The surface this nanobody covers is a patchwork of strands, loops and short helical stretches, where aromatic side chains lie among charged ones. It belongs to a CENP-V/GFA domain-containing protein from Fusarium.

Target sequence: MSDKDQDTPSVITGGCLCGAIRYTVNFDQEYPWPPISSACQCTMCRKWTSSLVAQFLVISPKQISPALNTFLSFKEYMSSPGRFRGFCGDCGTSIAWRSADYTPIFDLYLGTLDENYLVGDSVVTKTLATPNGTQYWLQNAVHGVTDVLEGGKKYSEEGPDGIRDAEDFSNL

Starting nanobody: QLQLVESGGGLVQAGGSMRLSCAASGSDINEPMGWHRQAPGKQRELVAAIIRRRRDYDDSVKGRFTISRDNTKNTVYLQMNSLKVEDTAVYYCARYFGKDGDLSYWGQGTQVTVSS

Backbone model:
């Protein structure tokens, strides 16, 4: 029986648009289900994903097999010092973000997961799509449109030392 | 303001054990935390990280080191067992915020010296 039919899968899969990059994300006792699911509305994330809200999983690069840098088409762009945005050089799909300073974090863009994880009302789909980590840069949100996603810790910018917390958004 | 204060370092014989503590003030420790180390003449390297329930370790310390947290004391720990001479370094506690904001906060560090 496939783990895809379980409420707590041990594996999820994805890749880029053209298929040159195909990955598996593994979950076990060391890296248990569910993953951290987060969102960001900063200008860089918007340009990188060509979307108003960038949703991503916060996982360990040790959970991904094969390692994305073993794919010939996998390329990285240094978007700020020590911060790298990974993509498929063949089709342009935005795949990942990582920090050179905090290597246990690998952000995997939610839209690169296979469609069976992203469509419908399954527990797995809702778990992946609902933030349980952080929603960053809500000060950039479009009121009534991109500020309706519930879940996680909400910041006006990138953290608690940012200018305002999520309660301040109600006064925009 | 967030402050991170490491303690628990010192001199220890190879094969021994030691526990480092990182007391945080000015913010809770539910966000990503980590221990880094820097040996003389080497770059600072991540040793262990704790992200919610997930714990990550550098391969050189996996099975010997354990990171944990106690939210009631707002403290993160690094339990170091089966210490080796190559574990000698200054150990730093760090707290991480944001994505492209690069908000990392560091303690002053605590020296761990492992003698053969």
């Amino acid at each position: 029986m496939s783990d895809k039919d379980q409420d707590t899968p041990s594996v999820i899969t994805g890749g880029c648009l053209c298929g040159a990059i195909r990955y598996t994300v593994n979950f076990d006792q060391e890296y248990p289900w569910p993953p951290i699911s987060s969102a960001c509305q900063c200008t860089m994330c918007r340009k990188w994903t060509s979307s108003l809200v960038a949703q991503f999983l916060v996982i360990s690069p040790k959970q991904i097999s094969p390692a994305l840098n073993t794919f010939l088409s996998f390329k990285e762009y240094m978007s700020s010092p020590g911060r790298f945005r990974g993509f498929c050089g063949d089709c342009g799909t935005s795949i990942a973000w990582r920090s050179a300073d905090y290597t246990p974090i690998f952000d995997l863009y939610l839209g690169t997961l296979d469609e069976n994880y992203l469509v419908g009302d399954s527990v797995v789909t809702k778990t992946l799509a609902t933030p349980n980590g952080t929603q960053y840069w809500l000060q950039n949100a479009v009121h009534g449109v991109t500020d309706v996603l519930e879940g996680g810790k909400k910041y006006s910018e990138e953290g608690p030392d940012g200018i305002r917390d999520a309660e301040d958004f109600s006064n925009l | 303001q967030l402050q991170l204060v490491e303690s628990g370092g010192g001199l220890v014989q190879a094969g021994g054990s030691m526990r480092l503590s990182c007391a945080a003030s000015g913010s809770d420790i539910n966000e990503p935390m980590g221990w880094h180390r820097q040996a003389p003449g080497k770059q600072r390297e991540l040793v262990a990280a704790i992200i919610r329930r997930r714990r990550d370790y550098d391969d050189s310390v996996k099975g010997r080191f354990t990171i944990s947290r106690d939210n009631t004391k707002n403290t993160v720990y690094l339990q170091m067992n089966s210490l080796k001479v190559e574990d000698t370094a200054v150990y730093y506690c760090a707290r991480y915020f944001g994505k492209d904001g690069d908000l990392s906060y560091w303690g002053q560090g605590t020296q761990v010296t492992v003698s053969s």

Nothing here has been tested at the bench: structures and effects on binding alike are a model's predictions. Residues are numbered sequentially along each chain, not by an antibody scheme. Every change is in the binder, and each candidate is compared with the current lead, initially the starting nanobody.

The first candidate has threonine in place of Asp56, in CDR2, and computed binding goes down sharply. The aspartate hydrogen-bonds to target Tyr31 and rests against target Pro104. Threonine, branched and uncharged, may be unable to copy that arrangement, though the variant's placement is too uncertain to show new contacts.

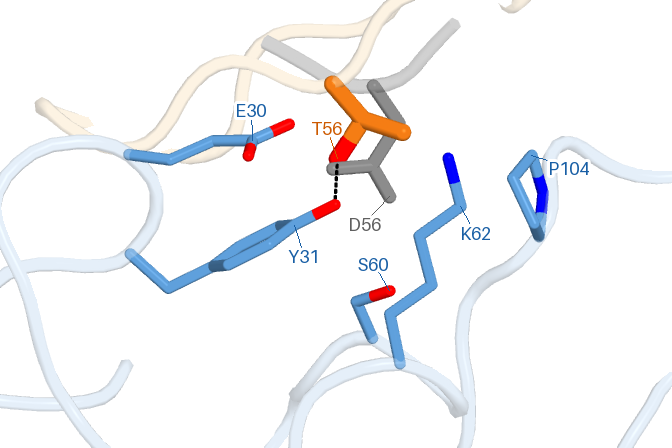
Threonine in place of Asp56 near target Tyr31 and Pro104, with the old side chain gray, the new one orange and target residues blue. These views use one predicted model apiece and draw its polar contacts as dashes; a bond that most other predictions lack is treated as absent in the text.

With tryptophan in place of Asp100, in CDR3, computed binding goes down. Asp100 forms a salt bridge with target Arg85, hydrogen-bonds to target Trp97 and touches target Met44. No reliable pose emerges, but a bulky neutral ring would give up the charge pairing.

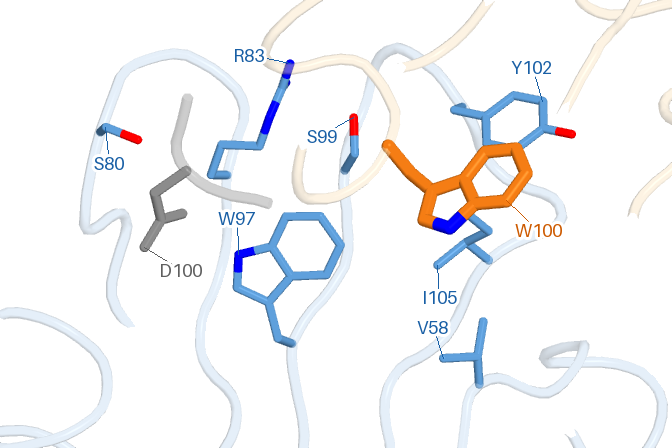
Tryptophan in place of Asp100, overlaid on the lead's pose near target Arg83 and Trp97.

Next come two CDR2 changes, tryptophan in place of Ile50 and lysine in place of Asp56. Computed binding drops steeply. Ile50 only grazes target Tyr102, while lysine reverses the charge beside target Tyr31. The new complex is uncertain, and added bulk, reversed charge or both could be responsible.

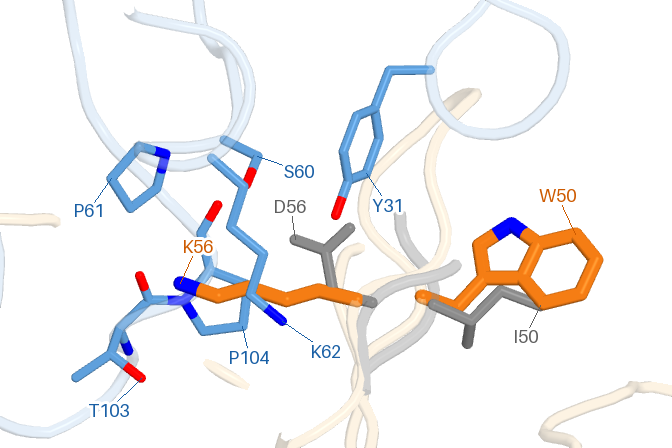
Tryptophan in place of Ile50 and lysine in place of Asp56, overlaid on the lead's pose near target Tyr31 and Pro104.

Asparagine in place of Leu103, in CDR3, leaves computed binding about level. Leucine lies against target Glu158, whereas asparagine just brushes target Arg83. Elsewhere, binder Glu31 gains packing with target Tyr155, and binder Lys99 gains backbone hydrogen bonds to target Arg83 and Glu158, perhaps offsetting the loss. The change is not kept.

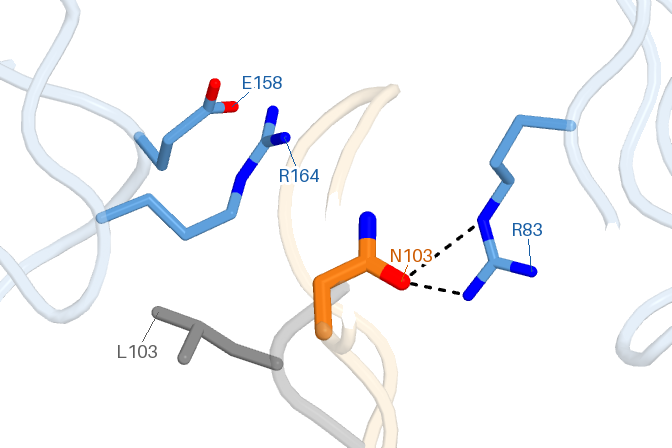
Asparagine in place of Leu103, with target Arg83, Glu158 and Arg164.

Valine in place of Tyr105, also in CDR3, hardly moves computed binding. The tyrosine's hydrogen bond to target Asp161 gives way to a faint touch, but binder Arg95 now forms a salt bridge with that aspartate. One polar contact seems to stand in for another, and the lead stays as it is.

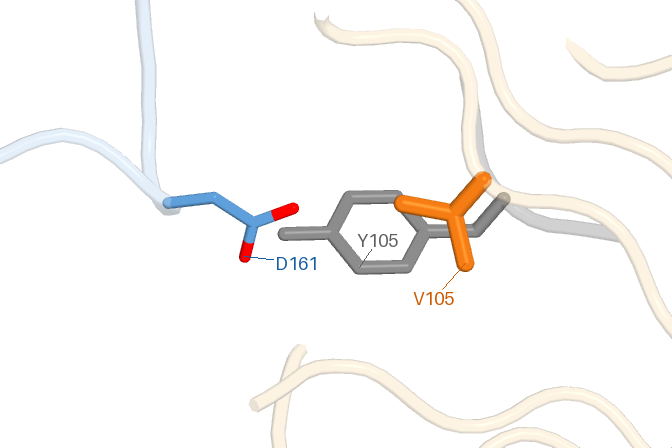
Valine in place of Tyr105, beside target Asp161.

When asparagine in place of Arg54 accompanies lysine in place of Asp102, computed binding goes down. Arg54, in CDR2, lies along target Tyr31 and Ser60 and hydrogen-bonds to the target backbone at Val58 and Pro104. Asp102, in CDR3, scarcely meets target Arg83. Asparagine probably lacks arginine's reach, and lysine may repel Arg83, but the effects are not separated and the pose is unreliable.

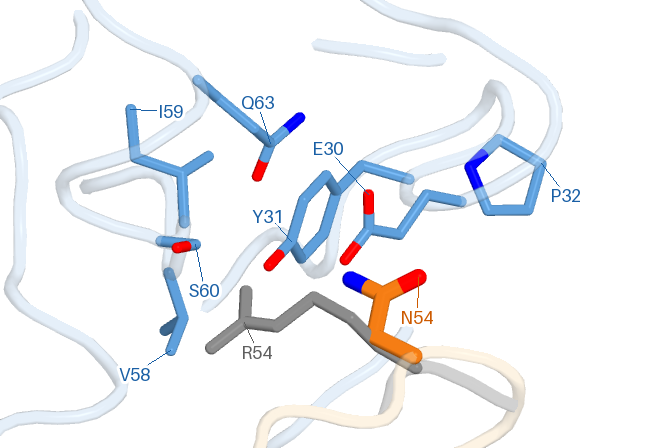
Asparagine in place of Arg54, with target Tyr31, Val58 and Ser60.

Asparagine in place of Asp56 sends computed binding far down. The amide is nearly the size of aspartate and could in principle still hydrogen-bond to target Tyr31, yet the model cannot place this candidate with confidence. That suggests the carboxylate itself matters, through its charge or its strength as a hydrogen-bond acceptor.

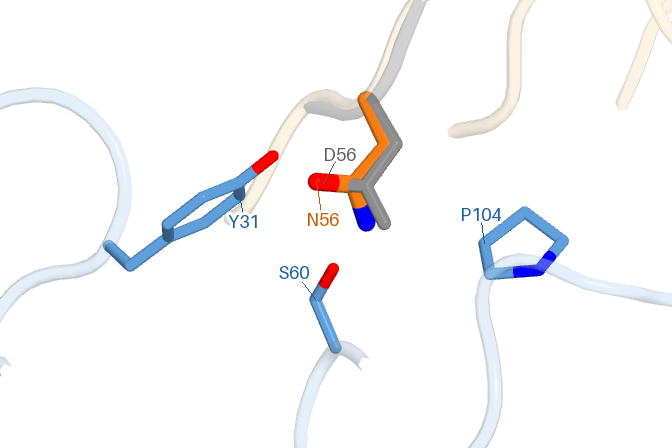
Asparagine in place of Asp56, overlaid on the lead's pose near target Tyr31, Ser60 and Pro104.

Another candidate carries isoleucine in place of Asp56 and phenylalanine in place of Tyr57, and computed binding falls a long way. Isoleucine's side chain cannot hydrogen-bond to target Tyr31, and phenylalanine strips the hydroxyl from a CDR2 residue that only skims target Lys62. There is no trustworthy pose, but the earlier single changes suggest that losing Asp56 could suffice.

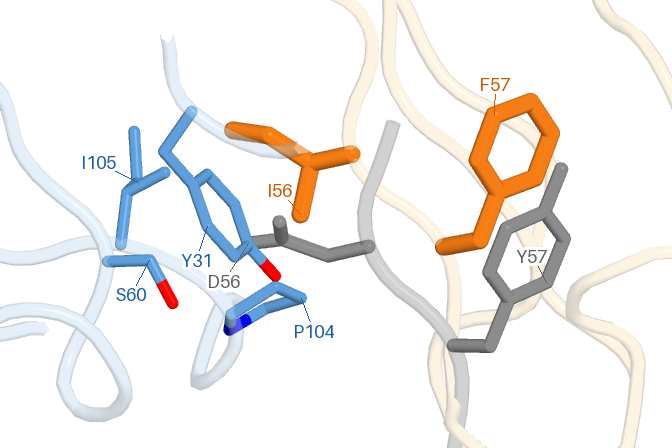
Isoleucine in place of Asp56 and phenylalanine in place of Tyr57, with target Tyr31 and Pro104.

With histidine in place of Arg54 and tyrosine in place of Asp100, computed binding goes down. Histidine is probably too short for arginine's bonds to the target backbone, and tyrosine cannot form the salt bridge with target Arg85. Where the rings would settle is unclear, and either could be costly.

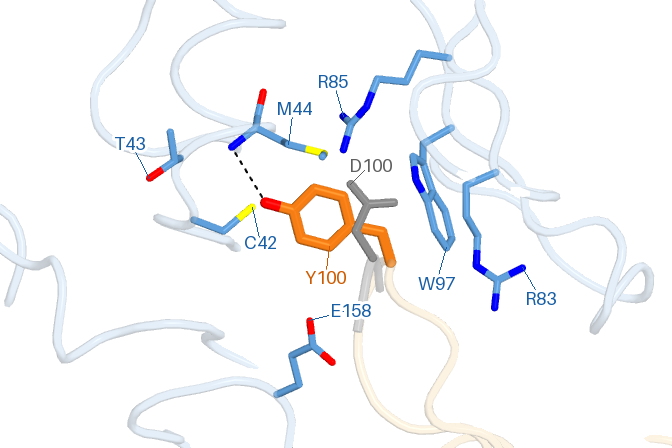
Tyrosine in place of Asp100, with target Met44, Arg85 and Trp97.

Glycine in place of Asp56 lowers computed binding greatly. No side chain is left to meet target Tyr31 or Pro104, and no convincing complex emerges. Since the smallest residue fares badly too, crowding alone is an unlikely explanation at this position. The common factor is the missing carboxylate.

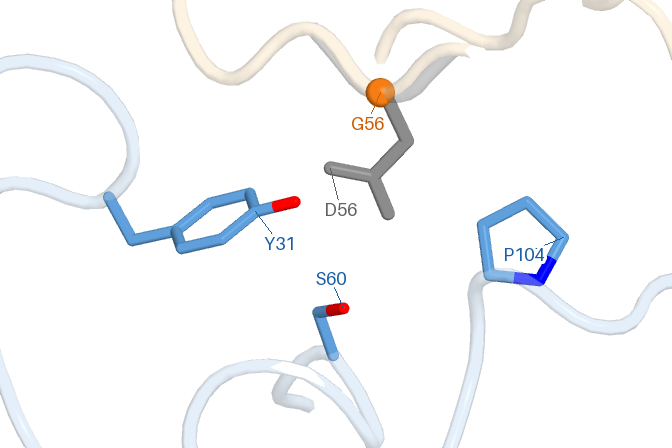
Glycine in place of Asp56, overlaid on the lead's pose near target Tyr31, Ser60 and Pro104.

For aspartate in place of Leu103, computed binding holds roughly steady. Packing against target Glu158 is exchanged for a salt bridge with target Arg83. Binder Ser27 also meets target Pro160, while binder Met33 loses its backbone hydrogen bond to target Tyr102. A new salt bridge need not be a net gain, possibly because both charges must shed water to pair. This change is also set aside.

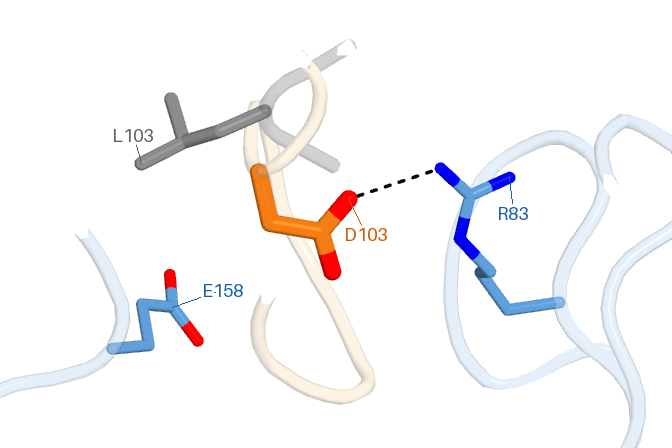
Aspartate in place of Leu103, with target Arg83 and Glu158.

Tyrosine in place of Asp28, together with asparagine in place of Lys99, brings computed binding down. Asp28, in CDR1, pairs with target Lys153. Lys99, in CDR3, runs past target Cys45, Phe56 and Trp97 and pairs with target Asp107. The new geometry is uncertain, but neither neutral replacement can keep its salt bridge.

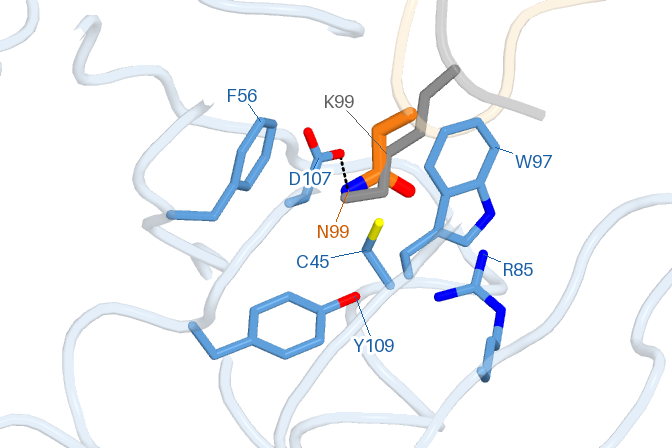
Asparagine in place of Lys99, with target Phe56, Trp97 and Asp107.

With serine in place of Ala49 and isoleucine in place of Lys99, computed binding goes down. Ala49, in CDR2, sits against target Tyr102 and Pro104, where a hydroxyl may be unwelcome. Isoleucine offers hydrocarbon to the target's rings but no charge for target Asp107. This candidate also lacks a dependable pose, and although both Lys99 replacements hint that the charge matters, neither isolates it.

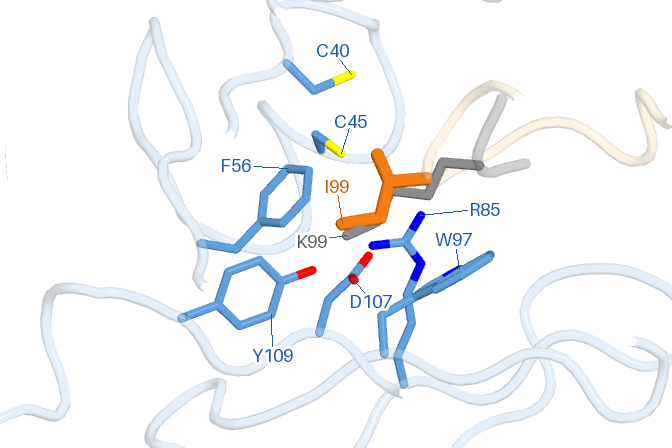
Isoleucine in place of Lys99, with target Cys45, Phe56, Trp97 and Asp107.

Arginine in place of Gly98 is combined with aspartate in place of Gly101, both in CDR3, and computed binding goes up. Gly98 offers only a backbone hydrogen bond to target Glu158. Arginine keeps a backbone bond there, lies against target Trp97 and Tyr136, and forms a salt bridge with target Asp107. Its flat, positive head suits a site of aromatic rings and an acid. Position 101 merely trades a slight touch of target Glu158 for one of target Ser80, so the contacts point toward the arginine, though the result belongs to the pair.

Binder Asp28 and Glu31 also gain contacts with target Tyr155, while several contacts with target Tyr102 and Pro104 are lost. This candidate becomes the current lead, and both changes carry forward.

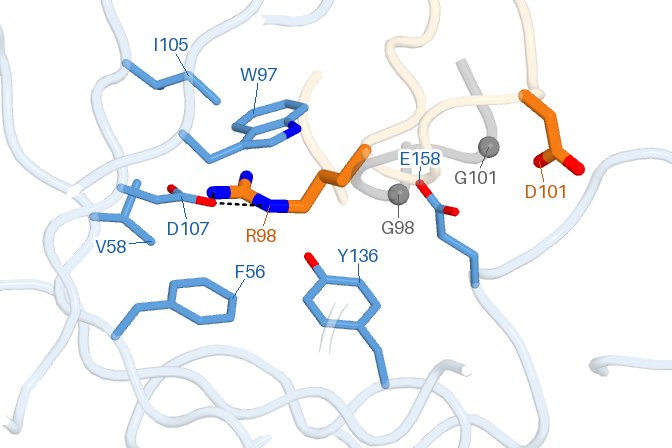
Arginine in place of Gly98 and aspartate in place of Gly101, with target Trp97, Asp107, Tyr136 and Glu158.

With asparagine in place of Arg52, in CDR2, computed binding goes up. In the current lead, the arginine hydrogen-bonds to target Thr134 and the backbone of target Gly133. Asparagine instead rests on target Ile36, and the pose shifts: binder Pro32 moves from target Tyr102 to Ile105, and binder Ala49 and Ile51 settle against target Pro104. The shorter side chain may let the nanobody seat better, outweighing the lost hydrogen bonds. The change joins the current lead.

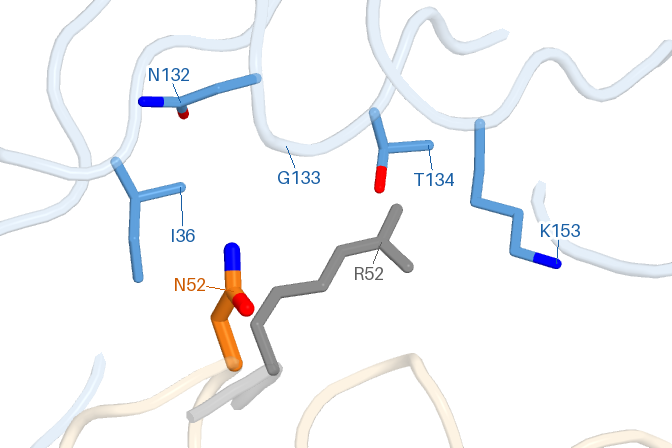
Asparagine in place of Arg52, with target Ile36, Gly133 and Thr134.

Valine in place of Phe97, in CDR3, takes computed binding down. The phenylalanine spreads across target Glu158, Ile163 and Arg164, whereas valine reaches only target Pro160. Binder Arg95 also loses its bond to the backbone of target Glu158, and binder Arg98 its packing with target Phe56. The large ring probably both covers surface and positions its neighbors, and it is retained.

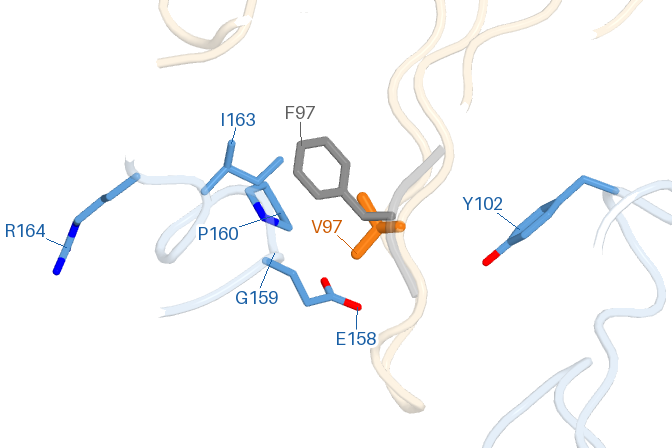
Valine in place of Phe97, with target Glu158, Pro160, Ile163 and Arg164.

The best design overall has asparagine in place of Arg52, arginine in place of Gly98 and aspartate in place of Gly101. Its computed binding is far above that of the start, and its interface is predicted with moderate confidence.

Final sequence: QLQLVESGGGLVQAGGSMRLSCAASGSDINEPMGWHRQAPGKQRELVAAIINRRRDYDDSVKGRFTISRDNTKNTVYLQMNSLKVEDTAVYYCARYFRKDDDLSYWGQGTQVTVSS

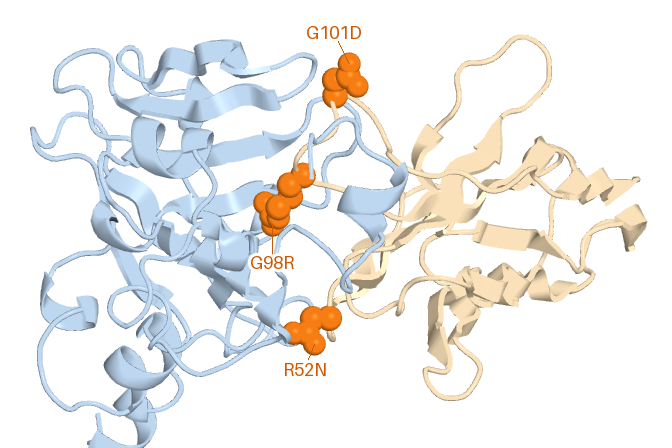
The final complex, with the target pale blue, the binder pale orange and the side chains that differ from the start as orange spheres.

For this target, the predictions favor a CDR3 with a large ring at position 97 and a long, positive side chain at 98, reaching target Asp107 among target Phe56, Trp97 and Tyr136. In CDR1, binder Asp28 and Glu31 supply hydrogen bonds to target Tyr155, Thr134 and Tyr136. In CDR2, the predictions favor aspartate at 56 and the shorter asparagine over arginine at 52, with nonpolar Ala49 and Ile51 against target Pro104. Binder positions 103 and 105 tolerate the replacements tried.

The main thing to avoid is replacing Asp56: every candidate that does so loses heavily in computed binding, although the final design's contacts do not explain that sensitivity. The predictions also disfavor shrinking Phe97 or putting an aromatic ring at binder position 100. Binder Arg54, which reaches the target backbone, and Lys99, which ends up paired with target Asp168, look worth keeping, though that evidence comes only from paired changes.